The surface this binder covers is a mostly nonpolar patch on an HTH luxR-type domain-containing protein from Actinomycetes. It is formed by the end of one helix, the loop that follows it, and a second helix near the C-terminus.

Target sequence: MVGKPVLDEEDLRLLRLLAAGLPLETVARQLGLSERTVRRRIRAVCDRLGVNAPIQAVVWAVRRGML

The starting design is a 94-residue minibinder: PSENKKLIEELVSRLEKVKNVSDEEFAKNVKELLEIASSIGYDPSDPKSILVSNIRTLLGNAYRSSDEEFKRRLRKLIFTDYEILKEKVEAENQ

The two are predicted to dock like this:
């Protein structure tokens, strides 16, 4: 049985929007969240993956076939 | 900021020329494309800057990899961002 995934469905949805180069304001609106919450989630994803920037998290997911 | 406009237009033009070429031909162009993308300064007042930054990062990863499937997936993302970038450039020139 697989343990908790490093990236869940909400994380992948966030990453798809970031991969499209959308401004954070637009990402927040599409997710129904505040910009502060979006920034917090991006930071959490990046911290979990050990990367320094959101696009690096996108690359990480692409490498694993998740995008 | 006006120097960035010219460089962004050059990036769009160069990407357009290789949009529909084979993966092998695209790979031959990755270094030059990366150099152009890397020459563009970041302008926080310009919404095109994040698209350029994403394209540069994706190109860098493609340039450094020998994994053909991974490079194909990166190419798809590069051209997704390219289409949005091209649209913004065209809107500004209208």
């Amino acid at each position: 049985m697989v343990g908790k995934p490093v990236l869940d469905e909400e994380d992948l949805r966030l990453l798809r929007l970031l991969a499209a180069g959308l401004p954070l304001e637009t990402v927040a609106r599409q997710l129904g969240l505040s910009e502060r919450t979006v920034r917090r989630r991006i930071r959490a994803v990046c911290d979990r993956l050990g990367v320094n920037a959101p696009i690096q998290a996108v690359v990480w997911a692409v490498r694993r076939g998740m995008l | 900021p006006s120097e960035n406009k010219k460089l962004i237009e050059e990036l769009v033009s160069r990407l357009e020329k290789v949009k529909n070429v084979s993966d092998e031909e695209f790979a031959k162009n990755v270094k030059e494309l990366l150099e152009i993308a890397s020459s563009i300064g970041y302008d926080p007042s310009d919404p095109k800057s994040i698209l350029v930054s994403n394209i540069r990062t994706l190109l860098g990863n493609a340039y450094r990899s020998s994994d053909e499937e991974f490079k194909r997936r990166l190419r798809k993302l590069i051209f997704t961002d390219y289409e949005i970038l091209k649209e913004k450039v065209e809107a500004e020139n209208q």

The binder's helices 3 and 4 face the patch, which runs from the target's Leu18, Ala19, Ala20 and Gly21 across to its Ile55, Val58, Val59, Val62, Arg63 and Leu67. Every structure and outcome here comes from computer prediction, and none has been measured. Each round makes a swap in the parent, the best design up to that point, and is compared with it.

Q: What happens with R73Y, which puts an aromatic ring into the binder's helix 4?

A: Predicted binding is far weaker. The parent's Arg73 lies against the target's Val62, but the tyrosine variant cannot be placed on the target with confidence. A stiff ring may fit poorly where a slender, flexible chain sat. The starting design remains the parent.

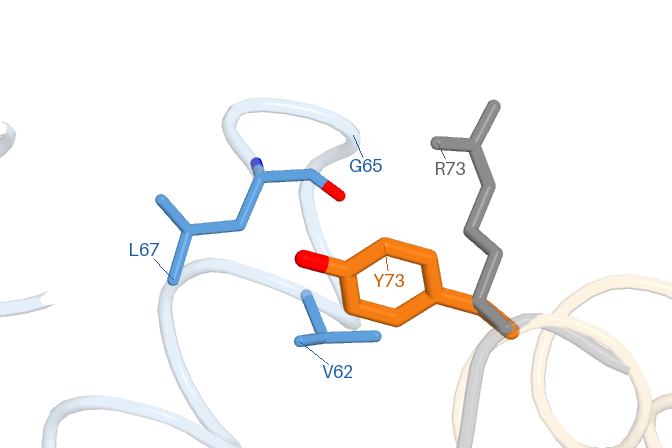
R73Y laid onto the parent's pose near the target's Val62, Gly65 and Leu67, with the old side chain gray, the new one orange and target residues blue. In every panel, a dashed line is a polar contact in that particular model; the discussion ignores those that don't recur across predictions.

Q: How does F70R, one turn earlier in helix 4, compare?

A: It underperforms badly in silico and is dropped. The binder's Phe70 spreads over the target's Val59, Val62 and Arg63, and with arginine there is no reliable model of the complex. The swap probably gives up nonpolar cover for the valines while bringing a positive charge close to Arg63.

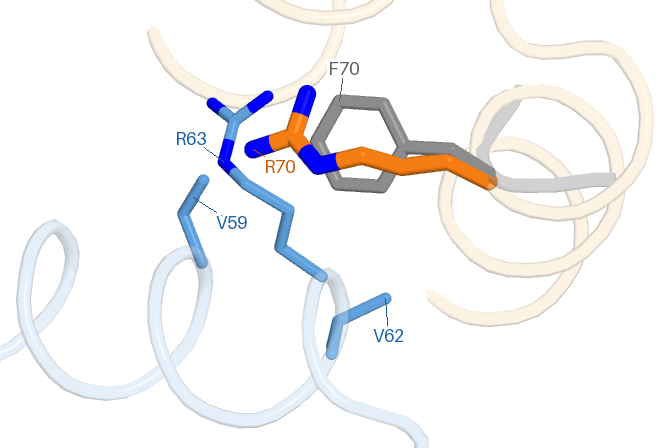
F70R superposed on the parent's pose, with the target's Val59, Val62 and Arg63.

Q: What does I50Q do in helix 3?

A: Computed binding stays about level, and the parent is kept. The binder's Ile50 touches the target's Gly21, whereas glutamine finds no lasting partner. That contact apparently contributes little.

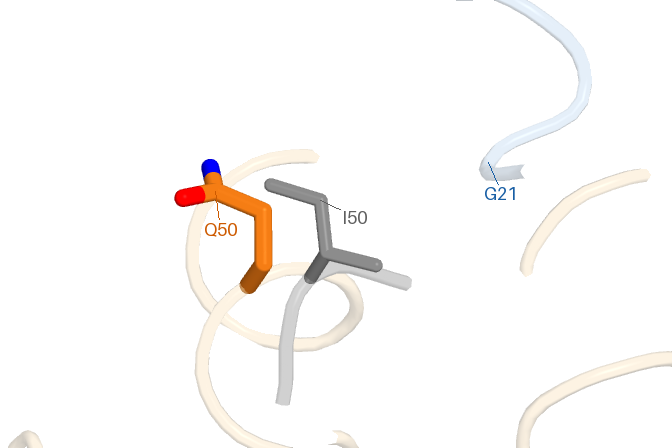
I50Q beside the target's Gly21.

Q: And L51S, at the next position?

A: This swap is expected to reduce affinity sharply, so Leu51 stays. That leucine also rests on the target's Gly21, and with serine the binder's placement becomes uncertain. Glycine has no side chain, which lets a bulky nonpolar group lie close to its backbone; serine is probably too short and polar for the job. Neighbors touching the same target residue can thus matter very differently.

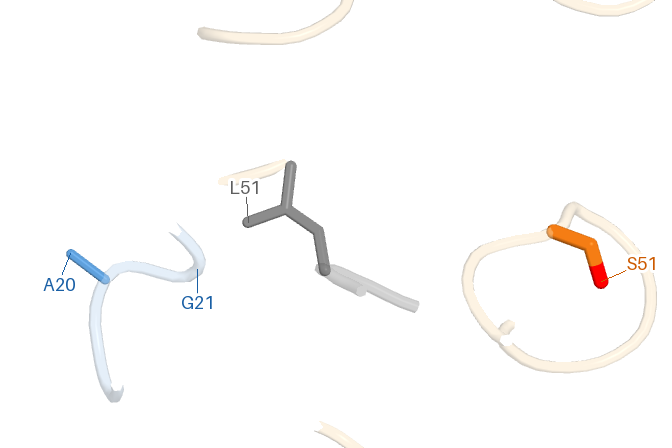
L51S overlaid on the parent's pose, next to the target's Ala20 and Gly21.

Q: Further along helix 3, what comes of N54S?

A: The variant is far inferior by the score and is set aside. The binder's Asn54 makes a hydrogen bond to the backbone of the target's Leu18 and leans on Ile55. Serine yields no dependable pose, perhaps because it is too small to fill the space between these parts of the target.

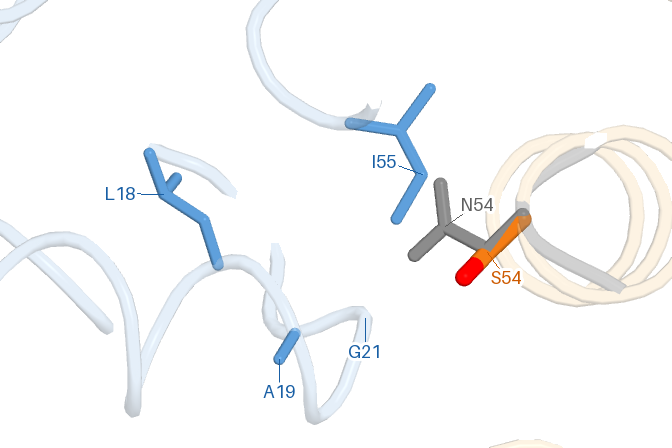
N54S laid onto the parent's pose among the target's Leu18, Ala19, Gly21 and Ile55.

Q: How does N54T fare at the same position?

A: Predicted binding is about the same, and the parent stands. Threonine only grazes the target's Ala19, Gly21 and Ile55. The hydrogen bond to Leu18 disappears, as does the contact between the binder's Leu58 and the target's Ile55. Losing that bond therefore cannot by itself explain the serine result. Threonine's extra methyl group may supply just enough bulk.

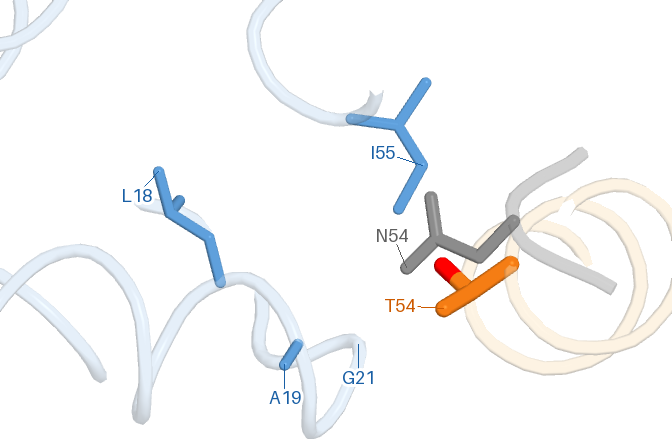
N54T with the target's Leu18, Ala19, Gly21 and Ile55.

Q: What follows from L77I, which exchanges one isomer for another in helix 4?

A: Computed binding goes up, and this variant becomes the parent. The binder's Leu77 only brushed the target's Val58 and Val62, while Ile77 settles against Ala19. Isoleucine branches closer to the backbone, which seems to put the same nonpolar bulk where the target can meet it.

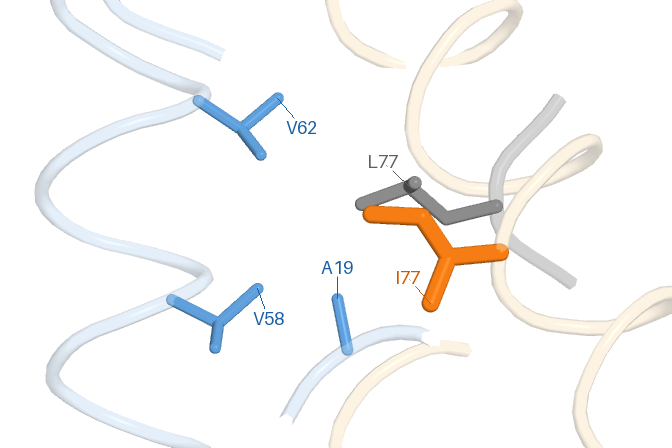
L77I with the target's Ala19, Val58 and Val62.

Q: With Ile77 in place, what is the effect of V52A in helix 3?

A: The two designs perform alike in silico, so Val52 is retained. Neither valine nor alanine keeps a contact with the target, which fits the lack of change.

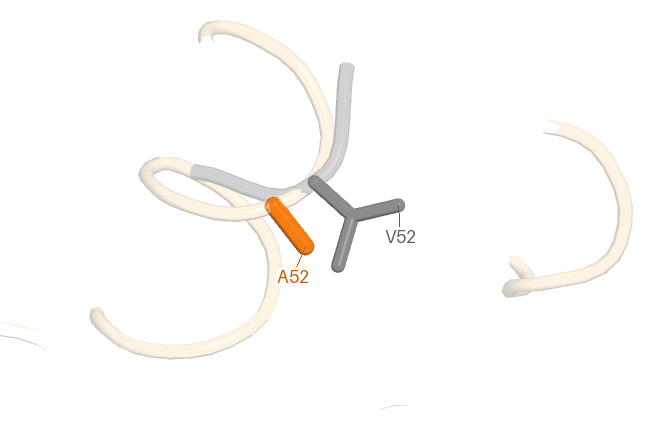
V52A, with no target residue near enough to be drawn.

Q: What does R73F bring to helix 4?

A: Predicted binding is much weaker, and the swap is discarded. In this parent, the binder's Arg73 both lies along the target's Val62 and donates a hydrogen bond to the backbone of Leu67. Phenylalanine has no side-chain donor, and the complex can no longer be modelled with confidence. As with tyrosine, ring shape may also be at fault.

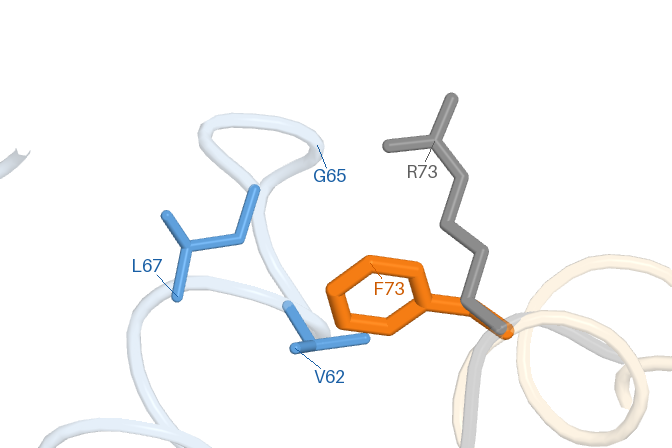
R73F superposed on the parent's pose, near the target's Val62, Gly65 and Leu67.

Q: What if the charge there is reversed, with R73E?

A: Computed binding drops steeply, leaving the parent unchanged. No trustworthy pose replaces the arginine's contacts with the target's Val62 and Leu67. Glutamate is shorter and cannot donate to a backbone carbonyl, and Leu67 ends the target chain, so a negative charge may be unwelcome nearby.

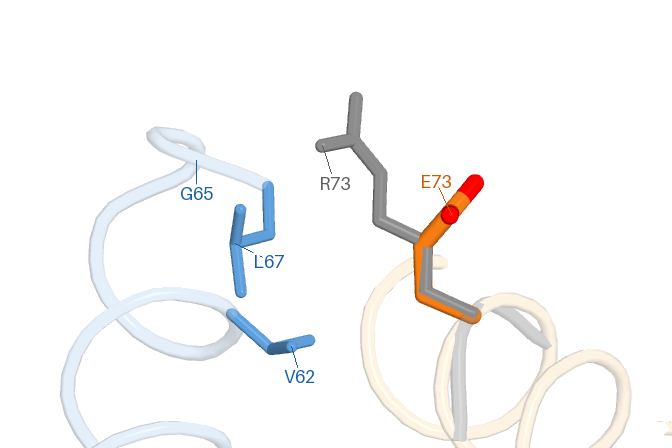
R73E overlaid on the parent's pose, with the target's Val62, Gly65 and Leu67.

Q: What if the charge is kept, with R73K?

A: On this parent, lysine underperforms by a wide margin and is not adopted. Where arginine reached the target's Val62 and Leu67, the lysine variant has no well-defined binding position. Lysine is also flexible, positive and able to donate a hydrogen bond, so the contacts offer no clear explanation.

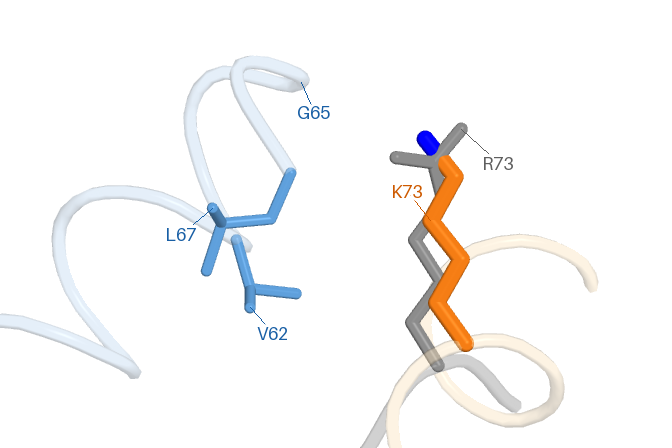
R73K near the target's Val62, Gly65 and Leu67.

Q: How does F70R behave now that the binder carries Ile77?

A: It is again expected to reduce affinity greatly, and Phe70 stays. The ring's contacts with the target's Val59, Val62 and Arg63 give way to an uncertain complex. The same result on a second parent supports the inference that this spot prefers a nonpolar face to a positive charge.

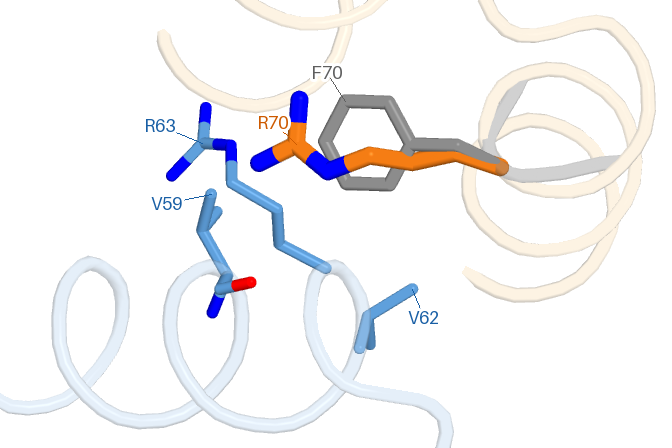
F70R laid onto the parent's pose, against the target's Val59, Val62 and Arg63.

Q: What about R73W, which brings in the largest side chain?

A: By the score it is far inferior, and the parent is retained. Tryptophan gives no credible pose in place of arginine's hold on the target's Val62 and Leu67. It does carry a hydrogen-bond donor, but on a broad, rigid ring that may be unable to aim it at the backbone.

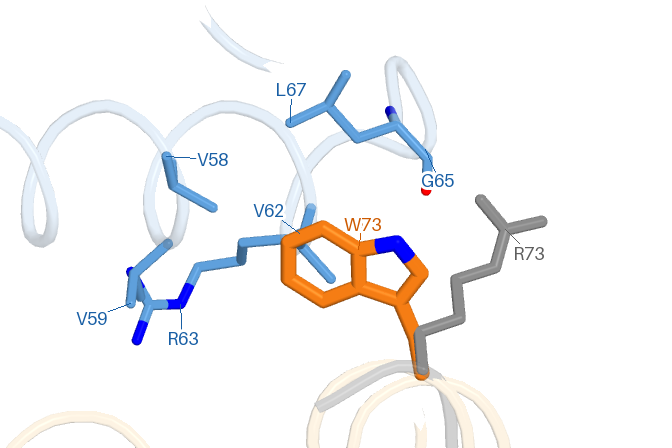
R73W superposed on the parent's pose, with the target's Val58, Val59, Val62, Arg63, Gly65 and Leu67.

Q: What does tryptophan do further down helix 4, as T80W?

A: Computed binding goes down, so the swap is not kept. The binder's Thr80 sits against the target's Ala20, while Trp80 makes no consistent contact. The ring is probably too large for this close approach: a bigger side chain does not guarantee a bigger interface.

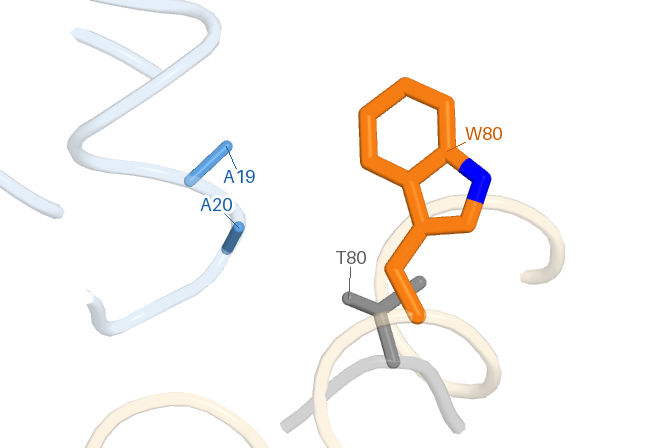
T80W beside the target's Ala19 and Ala20.

Q: How does R73Q, with its neutral amide, compare with the parent?

A: Predicted binding is far weaker, and arginine remains. The variant cannot be positioned reliably. Glutamine can donate a hydrogen bond, but it is uncharged and may be too short to pass over the target's Val62 and reach Leu67 as arginine does.

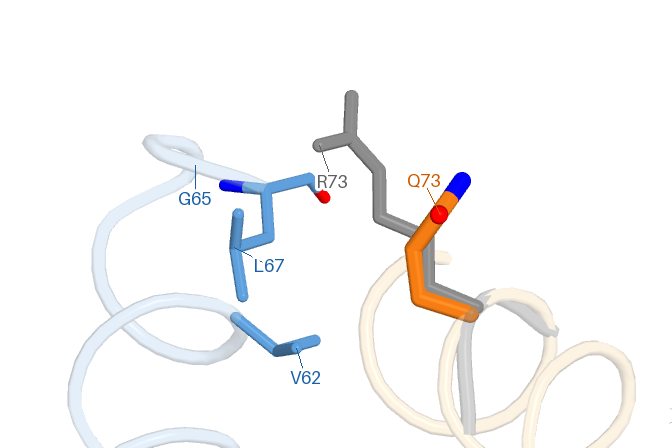
R73Q overlaid on the parent's pose, near the target's Val62, Gly65 and Leu67.

Q: What results from I84V, which removes one carbon late in helix 4?

A: The swap is expected to enhance affinity, and it joins L77I in a new parent. The binder's Ile84 pressed on the target's Ala20, whereas valine only skims Ala20 and Gly21. Meanwhile the binder's Asp81 gains a hydrogen bond to the backbone of Gly21. The smaller side chain may let the helix settle so that a neighbor can engage.

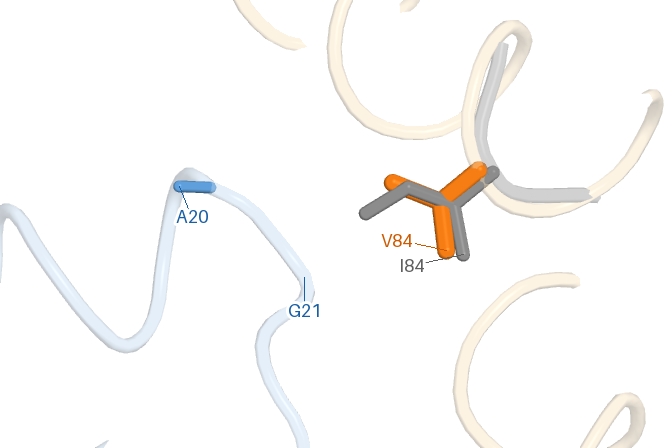
I84V with the target's Ala20 and Gly21.

Q: What happens when that neighbor changes, in D81N?

A: It outperforms the parent in silico and is carried forward. Asp81's hydrogen bond to the backbone of the target's Gly21 is replaced by one from Asn81 to the backbone of Ala19. Carbonyls at the end of a helix often lack partners, and asparagine can donate to them where charged aspartate cannot. Removing a charge from a largely nonpolar interface may help too.

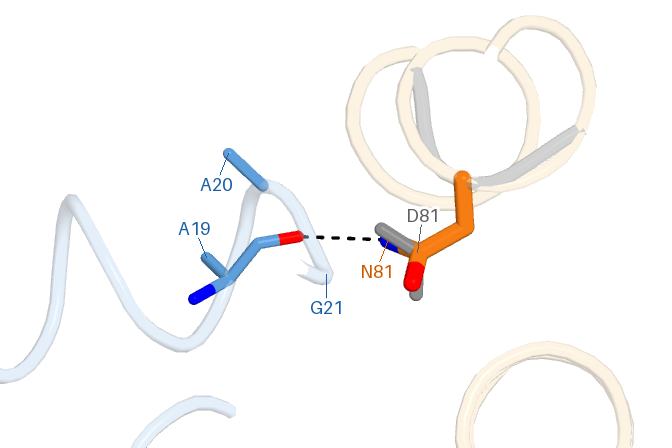
D81N with the target's Ala19, Ala20 and Gly21.

Q: What does the opposite exchange, N4D, do in helix 1?

A: Computed binding hardly moves, and the parent stays as it is. Neither residue has a steady partner on the target, so the added charge presumably goes unnoticed at the interface.

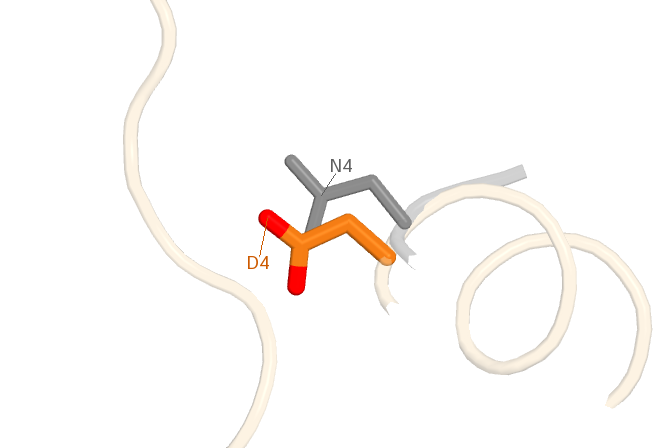
N4D, with no target residue within drawing range.

Q: How does R73K fare on the parent carrying L77I/D81N/I84V?

A: Predicted binding is essentially unchanged, and arginine is kept. Lysine now reproduces both the contact with the target's Val62 and the hydrogen bond to the backbone of Leu67. The same swap was very costly earlier, so the changes at 81 and 84 may have steadied the complex enough to tolerate it. A swap's effect can depend on the design that receives it.

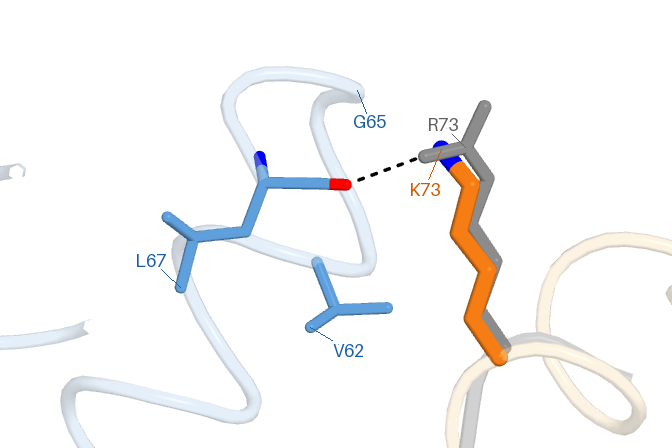
R73K alongside the target's Val62, Gly65 and Leu67.

The best design overall carries L77I/D81N/I84V: PSENKKLIEELVSRLEKVKNVSDEEFAKNVKELLEIASSIGYDPSDPKSILVSNIRTLLGNAYRSSDEEFKRRLRKIIFTNYEVLKEKVEAENQ

Its predicted binding is far stronger than that of the starting design, and its interface is modelled with confidence.

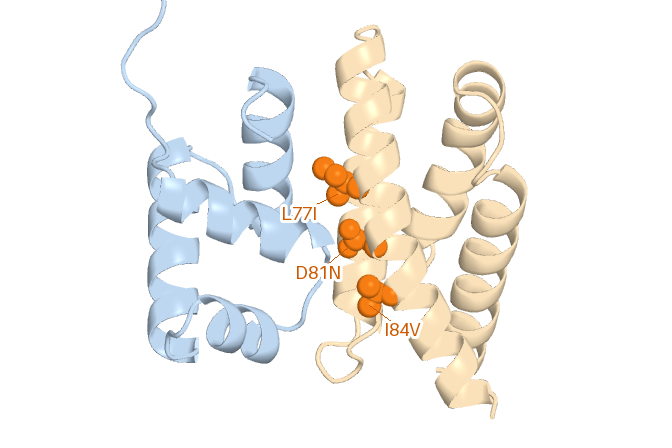
The whole final complex, with the target pale blue, the binder pale orange and the side chains that differ from the start as orange spheres.

The predictions favor a binder that covers this target's nonpolar patch closely and offers hydrogen-bond donors to the backbone at its edges. In helix 3, they favor a bulky nonpolar residue such as Leu51 over the target's Gly21, and asparagine or threonine at 54 beside Ile55. The binder's Thr57 and Leu58 also meet Ile55, while its Asn61 touches Val59 and hydrogen-bonds to Arg63, though these positions were not varied.

In helix 4, the predictions favor Phe70 across the target's Val59, Val62 and Arg63, with Leu74 also resting on Val62. Position 73 calls for a long, flexible, positive side chain that reaches the backbone of the target's Leu67: arginine serves throughout, and lysine matches it only in the later parent. Around the target's Ala19 and Ala20, compact residues do best, namely Ile77, Thr80 and Val84, with the neutral donor Asn81 bonding to the backbone.

The predictions disfavor serine at 51 or 54, arginine at 70, aromatic rings, glutamate or glutamine at 73, and tryptophan at 80. The swaps tried at the binder's positions 4, 50 and 52 make little computed difference.